The target is a type II toxin-antitoxin system RelE/ParE family toxin from Streptomyces.

Target sequence: MYKLRYSPPVEAVWDSLPDQARDEFTRAIAAACDDPWKHTKPRGEDPRDVRRILHLQHTVAGLLIMEAATFGRIYVDSLDYLS

Starting minibinder sequence: MTPEEVKEAFREMLEDDSLSLEEKKRAMRELMRRVLAVKGMESSEEAEERLDEMVDYYFEEGSPWALIDFFIEFIEEAGVDLEEVVEFLRSFRR

A model of the two together, with the target as the first chain:
Amino acid sequence: MYKLRYSPPVEAVWDSLPDQARDEFTRAIAAACDDPWKHTKPRGEDPRDVRRILHLQHTVAGLLIMEAATFGRIYVDSLDYLS
Amino acid sequence: MTPEEVKEAFREMLEDDSLSLEEKKRAMRELMRRVLAVKGMESSEEAEERLDEMVDYYFEEGSPWALIDFFIEFIEEAGVDLEEVVEFLRSFRR
Repeated sequence: MYKLRYSPPVEAVWDSLPDQARDEFTRAIAAACDDPWKHTKPRGEDPRDVRRILHLQHTVAGLLIMEAATFGRIYVDSLDYLS
Repeated sequence: MTPEEVKEAFREMLEDDSLSLEEKKRAMRELMRRVLAVKGMESSEEAEERLDEMVDYYFEEGSPWALIDFFIEFIEEAGVDLEEVVEFLRSFRR
């Protein structure tokens, strides 16, 4: 299981999301933290790419997988609300 | 020694124009390998490849500052002496 990290600007976007969008993203990011390789898609063509996309109905997020041995983090690099 | 002083040492190395991009990447990879050794973790070919990909991404495409934050957190969890980390980082500046 990976721990989640994000910057204050991303936190501000997350906190400003309408309830439906925030609930959707929160559930999806929890799944990504459990197994990011299974629950996200690579940004490019390489399935081993640490750059992931989480594209949902109401948001799109760029995620970064950071791992050293058993020490793992998911960094939310960007979060955008889809109108 | 504080995490902010360690972060400053990272910044000094990253902003050193006398170091090539590849030299900076190598320093980051070597630091991580030293931290793994202190924590008693065995390295594997797959773990080494993952580390290499992560370093390459953050130096070429992303933000090295996100990687620095991750490294500092890992160093603290591993219990590595922060003064030794700073000494290592500054050895490239001389």

All structures, and all judgments of whether an edit strengthened, weakened or preserved binding, were computed rather than measured.

## Design 1: F70 and F74

F70->L/F74->Y, in the binder's helix 4, came out behind the starting sequence in the prediction. One aromatic ring was removed and the other gained a hydroxyl, but neither binder could be placed reliably on the target, so contacts could not explain the result.

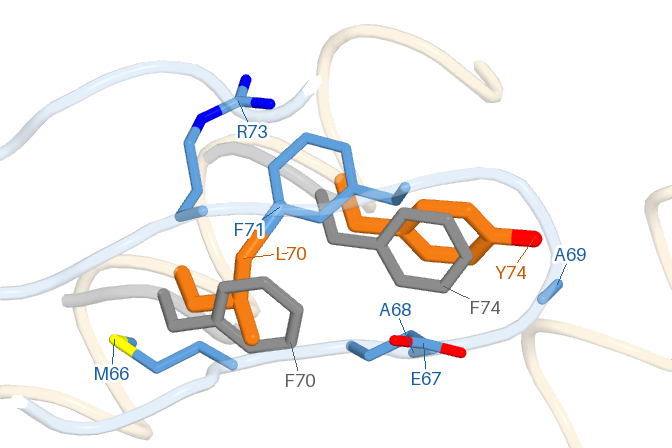
F70->L/F74->Y near target M66, A68 and F71, with old side chains gray, new ones orange and target residues blue. Only one of the repeated predictions is pictured each time, with dashes for its possible hydrogen bonds; only those that persist from model to model count as bonds in the text.

## Design 2: R50 and F70

With R50->E/F70->A, predicted affinity was again lower than at the start. The edits reversed a charge on helix 3 and cut the helix 4 phenylalanine back to a methyl group. The binding mode remained uncertain, and neither edit was kept.

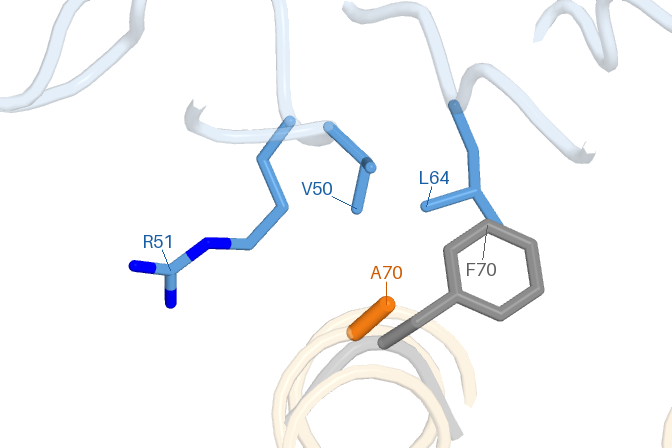
F70->A near target V50, R51 and L64, with the old binder laid onto the new pose.

## Design 3: L36, E53 and D69

Predicted affinity rose with L36->V/E53->R/D69->N, which became the working design. A well-defined complex now emerged. Binder V36, on helix 2, rested against target A69, while N69 on helix 4 made no consistent contact. R53 on helix 3 formed a salt bridge with target D46, though it also lay near the target's positive R48. Removing negative charge may have suited the target's acidic residues, but no edit was tested alone.

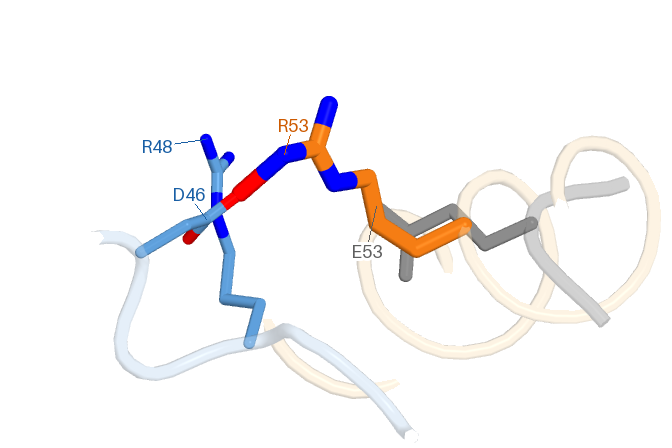
E53->R with target D46 and R48.

## Design 4: L21, M54 and A66

L21->A/M54->A/A66->L had a strongly negative predicted effect. In the working design, M54 lay against target V50, M66 and E67, A66 only grazed M66, and L21 on helix 2 had no lasting target contact. The variant lost its defined placement. A weaker binder core, lost interface packing or crowding at position 66 could each have contributed.

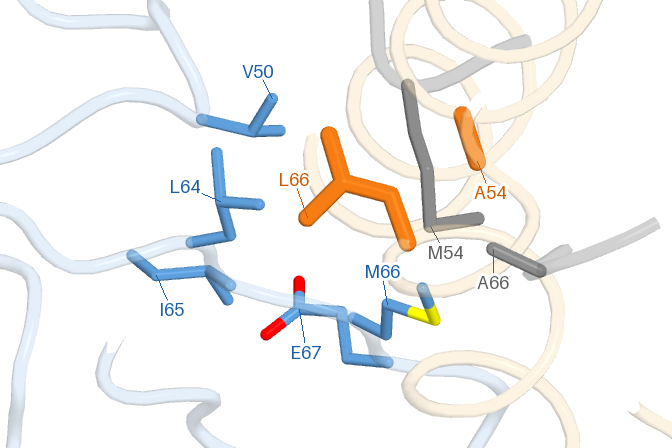
M54->A/A66->L laid onto the earlier pose, near target V50, L64, M66 and E67.

## Design 5: Y58, F70 and E73

Predicted affinity fell with Y58->W/F70->M/E73->D. Binder Y58 had touched target M66, and F70 had nestled among M66, E67, A68, F71 and R73. Binder E73 had formed salt bridges with target R5 and R73. Methionine lacks a flat ring and aspartate has less reach than glutamate, both plausible costs, although the variant's placement was too uncertain to check.

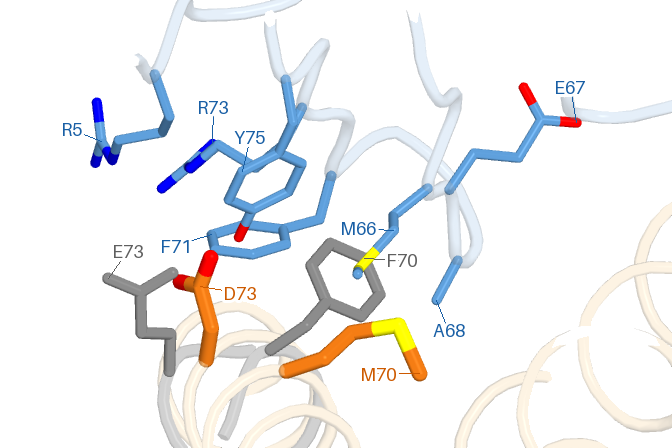
F70->M/E73->D laid onto the earlier pose, near target R5, M66, F71 and R73.

## Design 6: Y58 and E73

Y58->A/E73->I also came out behind in the prediction, with no dependable binding mode. Isoleucine could not replace the glutamate's charge pairing with target R5 and R73, and alanine probably gave up the tyrosine's contact with target M66. Either loss might have mattered.

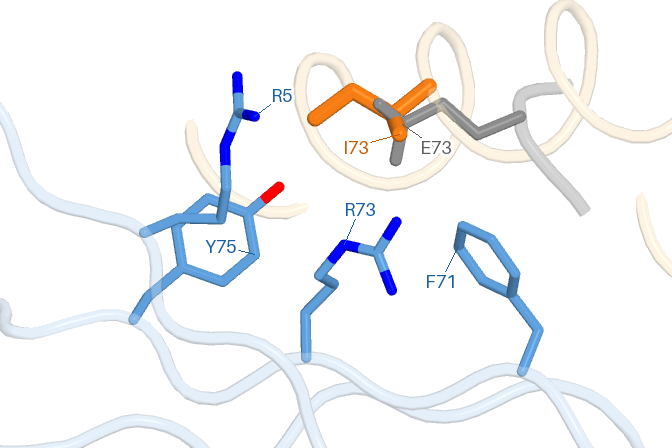
E73->I with target R5, F71, R73 and Y75.

## Design 7: Y58 and F70

For Y58->W/F70->M, predicted affinity was lower than for the working design. The complex was poorly defined even with binder E73 intact, so these edits from design 5 were unfavorable without the aspartate. Loss of the well-surrounded F70 ring was a likely cause, but the bulkier tryptophan could not be excluded.

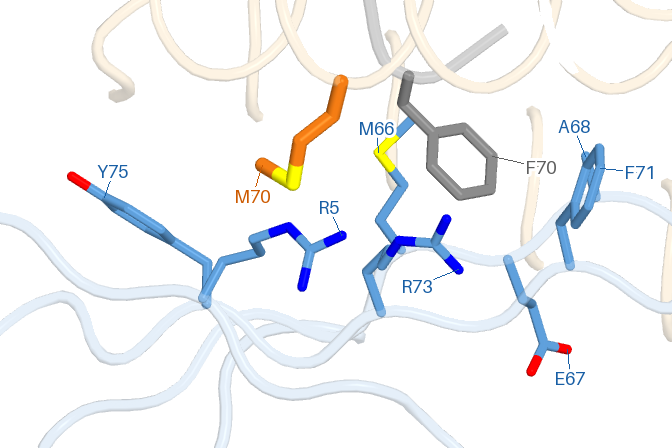
F70->M among target M66, A68, F71 and R73.

## Design 8: A47 and M54

A47->Q/M54->A, both on helix 3, came out ahead in the prediction and were carried forward. Where A47 had made no stable contact, Q47 lay against target E67 and A68, hydrogen bonding to E67 and the backbone of A69. The smaller A54 retained only target M66.

The surroundings shifted too: binder M32 reached target A68, and R50 and R53 met target V50, while Y57 left V50 and Y58 left M66. The glutamine's hydrogen bonds may have driven the gain. Evidently A54 could be accommodated, which cast doubt on it as the sole cause in design 4.

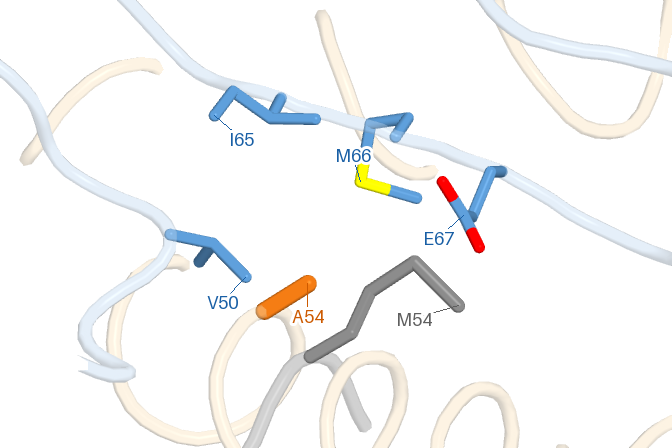
M54->A with target V50, M66 and E67.

## Design 9: R50

Predicted affinity fell sharply with R50->K alone. This helix 3 arginine had lain against target W37 and V50 while forming a salt bridge with E67. Lysine preserved the charge, yet no reliable complex remained, suggesting that the site depended on arginine's reach and its flat, hydrogen-bonding guanidinium group.

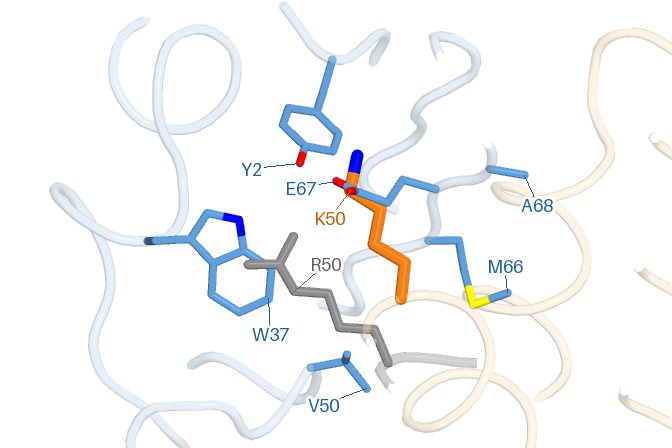
R50->K laid onto the earlier pose, near target W37, V50 and E67.

## Design 10: V36

V36->R finished far behind in the prediction. The valine had fitted against target A68 and A69, whereas the arginine variant had no clear placement. Those alanines offered a small nonpolar surface, probably a poor match for a long, charged side chain.

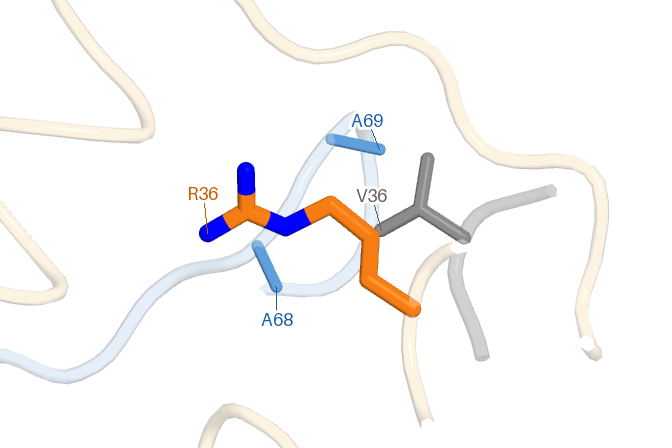
V36->R laid onto the earlier pose, beside target A68 and A69.

## Design 11: L51

The predicted effect of L51->G was strongly negative. Leucine had only brushed target M66, and glycine barely reached E67, so direct contact explained little. Elsewhere, binder V36, Q47 and R50 lost packing against target A69, A68 and V50 respectively, although S43 and Y57 gained contacts. Glycine may have loosened helix 3 or removed internal support for its interface residues.

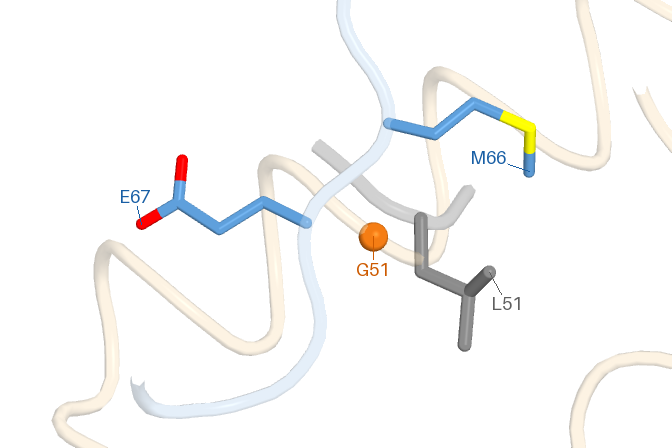
L51->G beside target M66 and E67.

## Design 12: F74

Predicted affinity was higher with F74->L, and the edit joined the working design. Leucine contacted target A68 and F71 just as phenylalanine had, while S43, in a binder loop, gained a hydrogen bond to the backbone of target A69. Binder R53 eased away from target V50. The smaller hydrophobic side chain may have let this part of the target settle more comfortably against the binder.

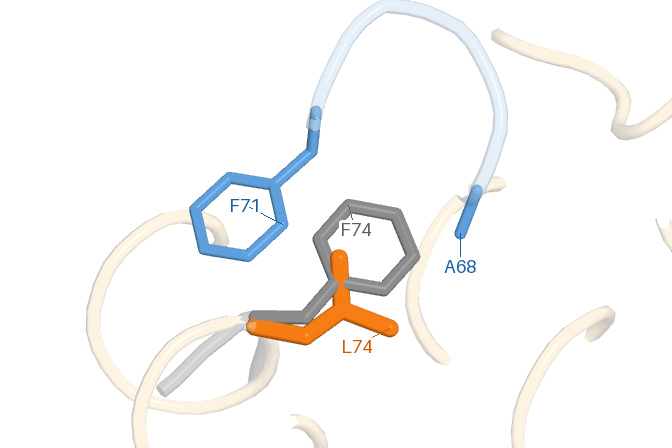
F74->L against target A68 and F71.

## Design 13: A54, E61 and N69

With A54->P/E61->F/N69->P, predicted affinity fell steeply and the binding mode became uncertain. Binder A54 had contacted target M66, E61 had formed a salt bridge with R43, and N69 had skimmed Y75. Proline lacks the backbone NH that a helix uses, so helices 3 and 4 may have been distorted, and phenylalanine could not maintain the salt bridge.

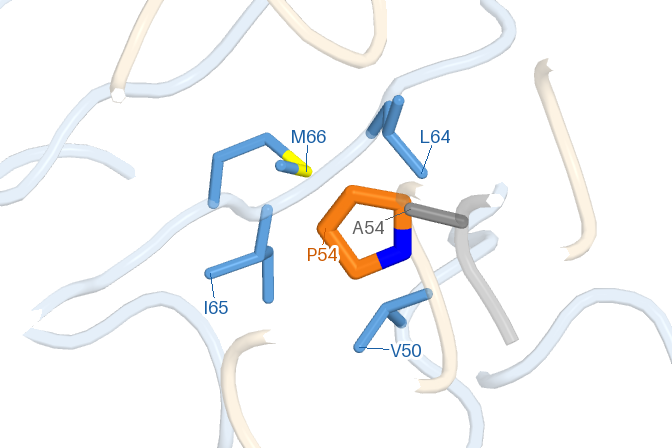
A54->P laid onto the earlier pose, near target V50, L64 and M66.

## Design 14: E46 and A66

E46->Q/A66->F left predicted affinity about the same and was not kept. Binder A66 had touched target Y75, and the phenylalanine extended to L64 and D77 as well. Meanwhile, position 46 lost a marginal contact with target R48, and binder E61 lost its salt bridge with R43. Gains and losses may have cancelled.

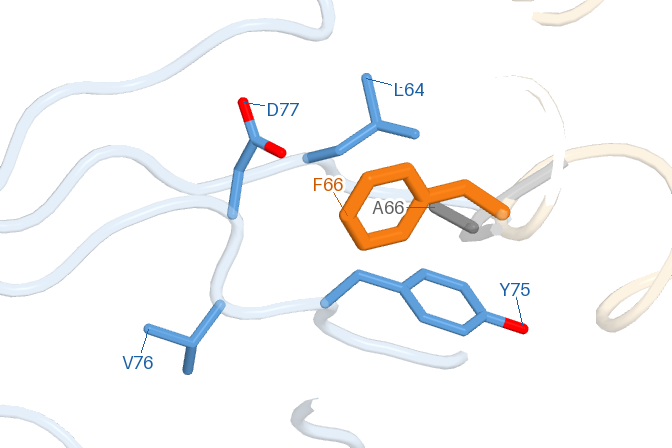
A66->F with target L64, Y75 and D77.

## Design 15: E5, A66 and S91

E5->D/A66->I/S91->R came out far behind in the prediction. Binder positions 5 and 91, on helices 1 and 5, had no persistent target contact before or after. I66 reached target L64 as well as Y75, but despite other new packing, the hydrogen bonds from binder Q47 to target E67 and from S43 to A69 disappeared, as did M32's contact with A68. The beta-branched isoleucine may have shifted the binder, though the other edits could have acted indirectly.

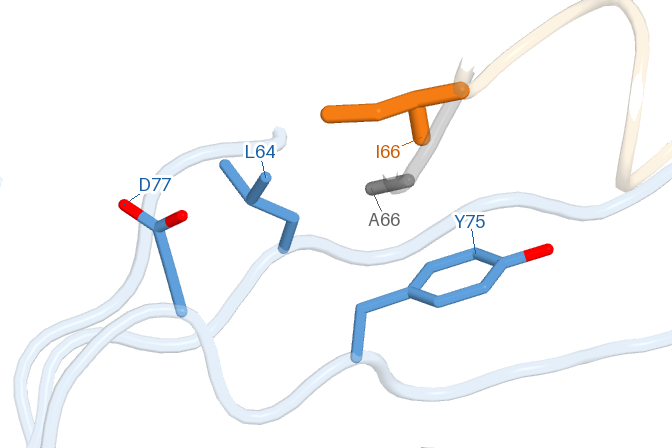
A66->I with target L64, Y75 and D77.

## Design 16: R53, A66 and E77

Predicted affinity was much lower with R53->A/A66->I/E77->D. By now binder R53 only grazed target D46 and V50, and alanine lost even that. Binder I66 and D77 preserved contacts with target Y75 and F71 respectively. The salt bridge from binder E60 to target R51 vanished while one from E49 to R48 appeared, and binder Q47 and R50 lost packing against A68 and V50. Sharing I66 with design 15 made it a suspect, without isolating its effect.

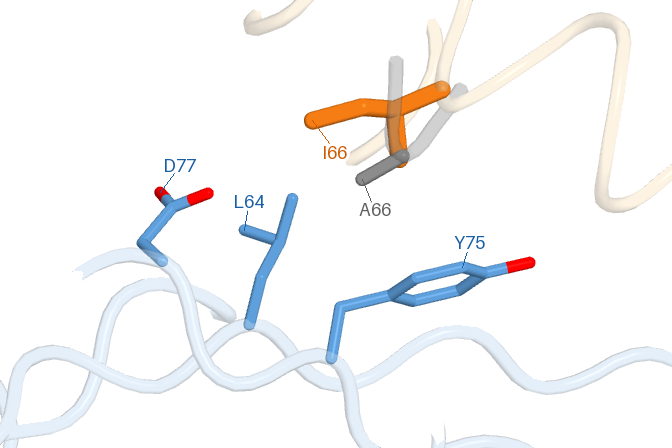
A66->I near target L64, Y75 and D77.

## Design 17: S63

S63->L made essentially no difference to predicted affinity, so the working design stood. This binder loop serine had no regular target partner. Leucine reached target L64 and D77, but binder Y57 lost its own contact with L64, suggesting that one contact had replaced another.

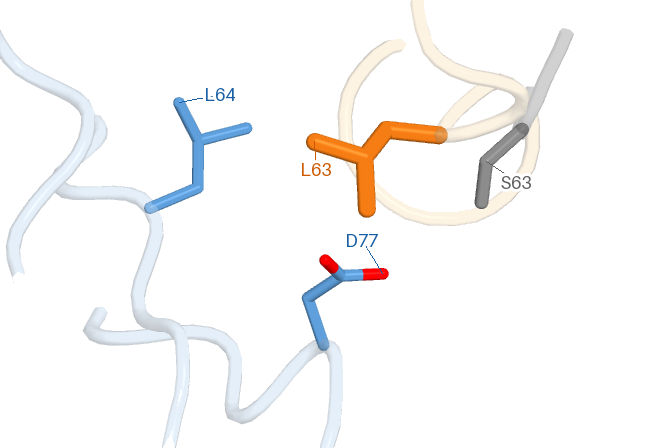
S63->L beside target L64 and D77.

## The overall result

The best was design 12, far ahead of the start in the prediction, carrying L36->V/A47->Q/E53->R/M54->A/D69->N/F74->L.

Final sequence: MTPEEVKEAFREMLEDDSLSLEEKKRAMRELMRRVVAVKGMESSEEQEERLDRAVDYYFEEGSPWALINFFIELIEEAGVDLEEVVEFLRSFRR

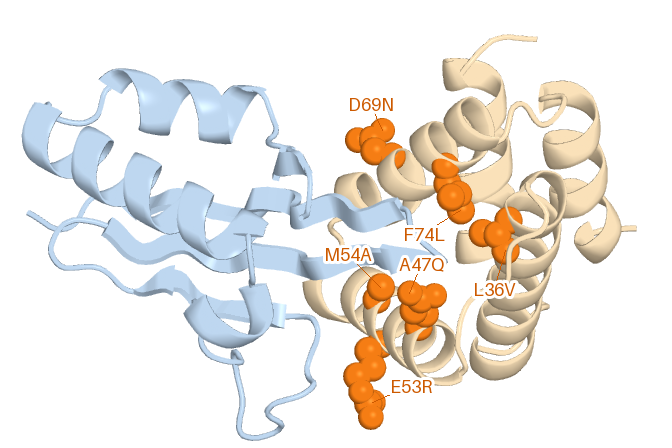
The final complex, with the target pale blue, the binder pale orange and side chains that differ from the start as orange spheres.

## What this target wants

The predictions favored nonpolar cover for the target's stretch from M66 to F71. On the binder, that meant a broadly contacting phenylalanine at 70, leucine over phenylalanine at 74, and valine over arginine at 36, supported by M32, M41 and A54. Binder W65 and A66 covered target Y75, and Y57 lay against L64 while hydrogen bonding to D77.

Around this packing, the favored polar residues had the reach to meet specific partners. The clearest case was binder R50, at target W37, V50 and E67, where lysine was no substitute. Binder Q47 and S43 supplied hydrogen bonds around target E67 and A69. Glutamates met the target's arginines, E73 pairing with R5 and R73, E60 with R51 and E61 with R43, though none was edited alone.

The predictions argued against glycine at binder position 51 and, less directly because edits came together, against helical prolines, isoleucine at 66, and replacing F70 or E73. Extra hydrophobic contact with target L64 from position 63 or 66 brought no predicted gain in the designs tried.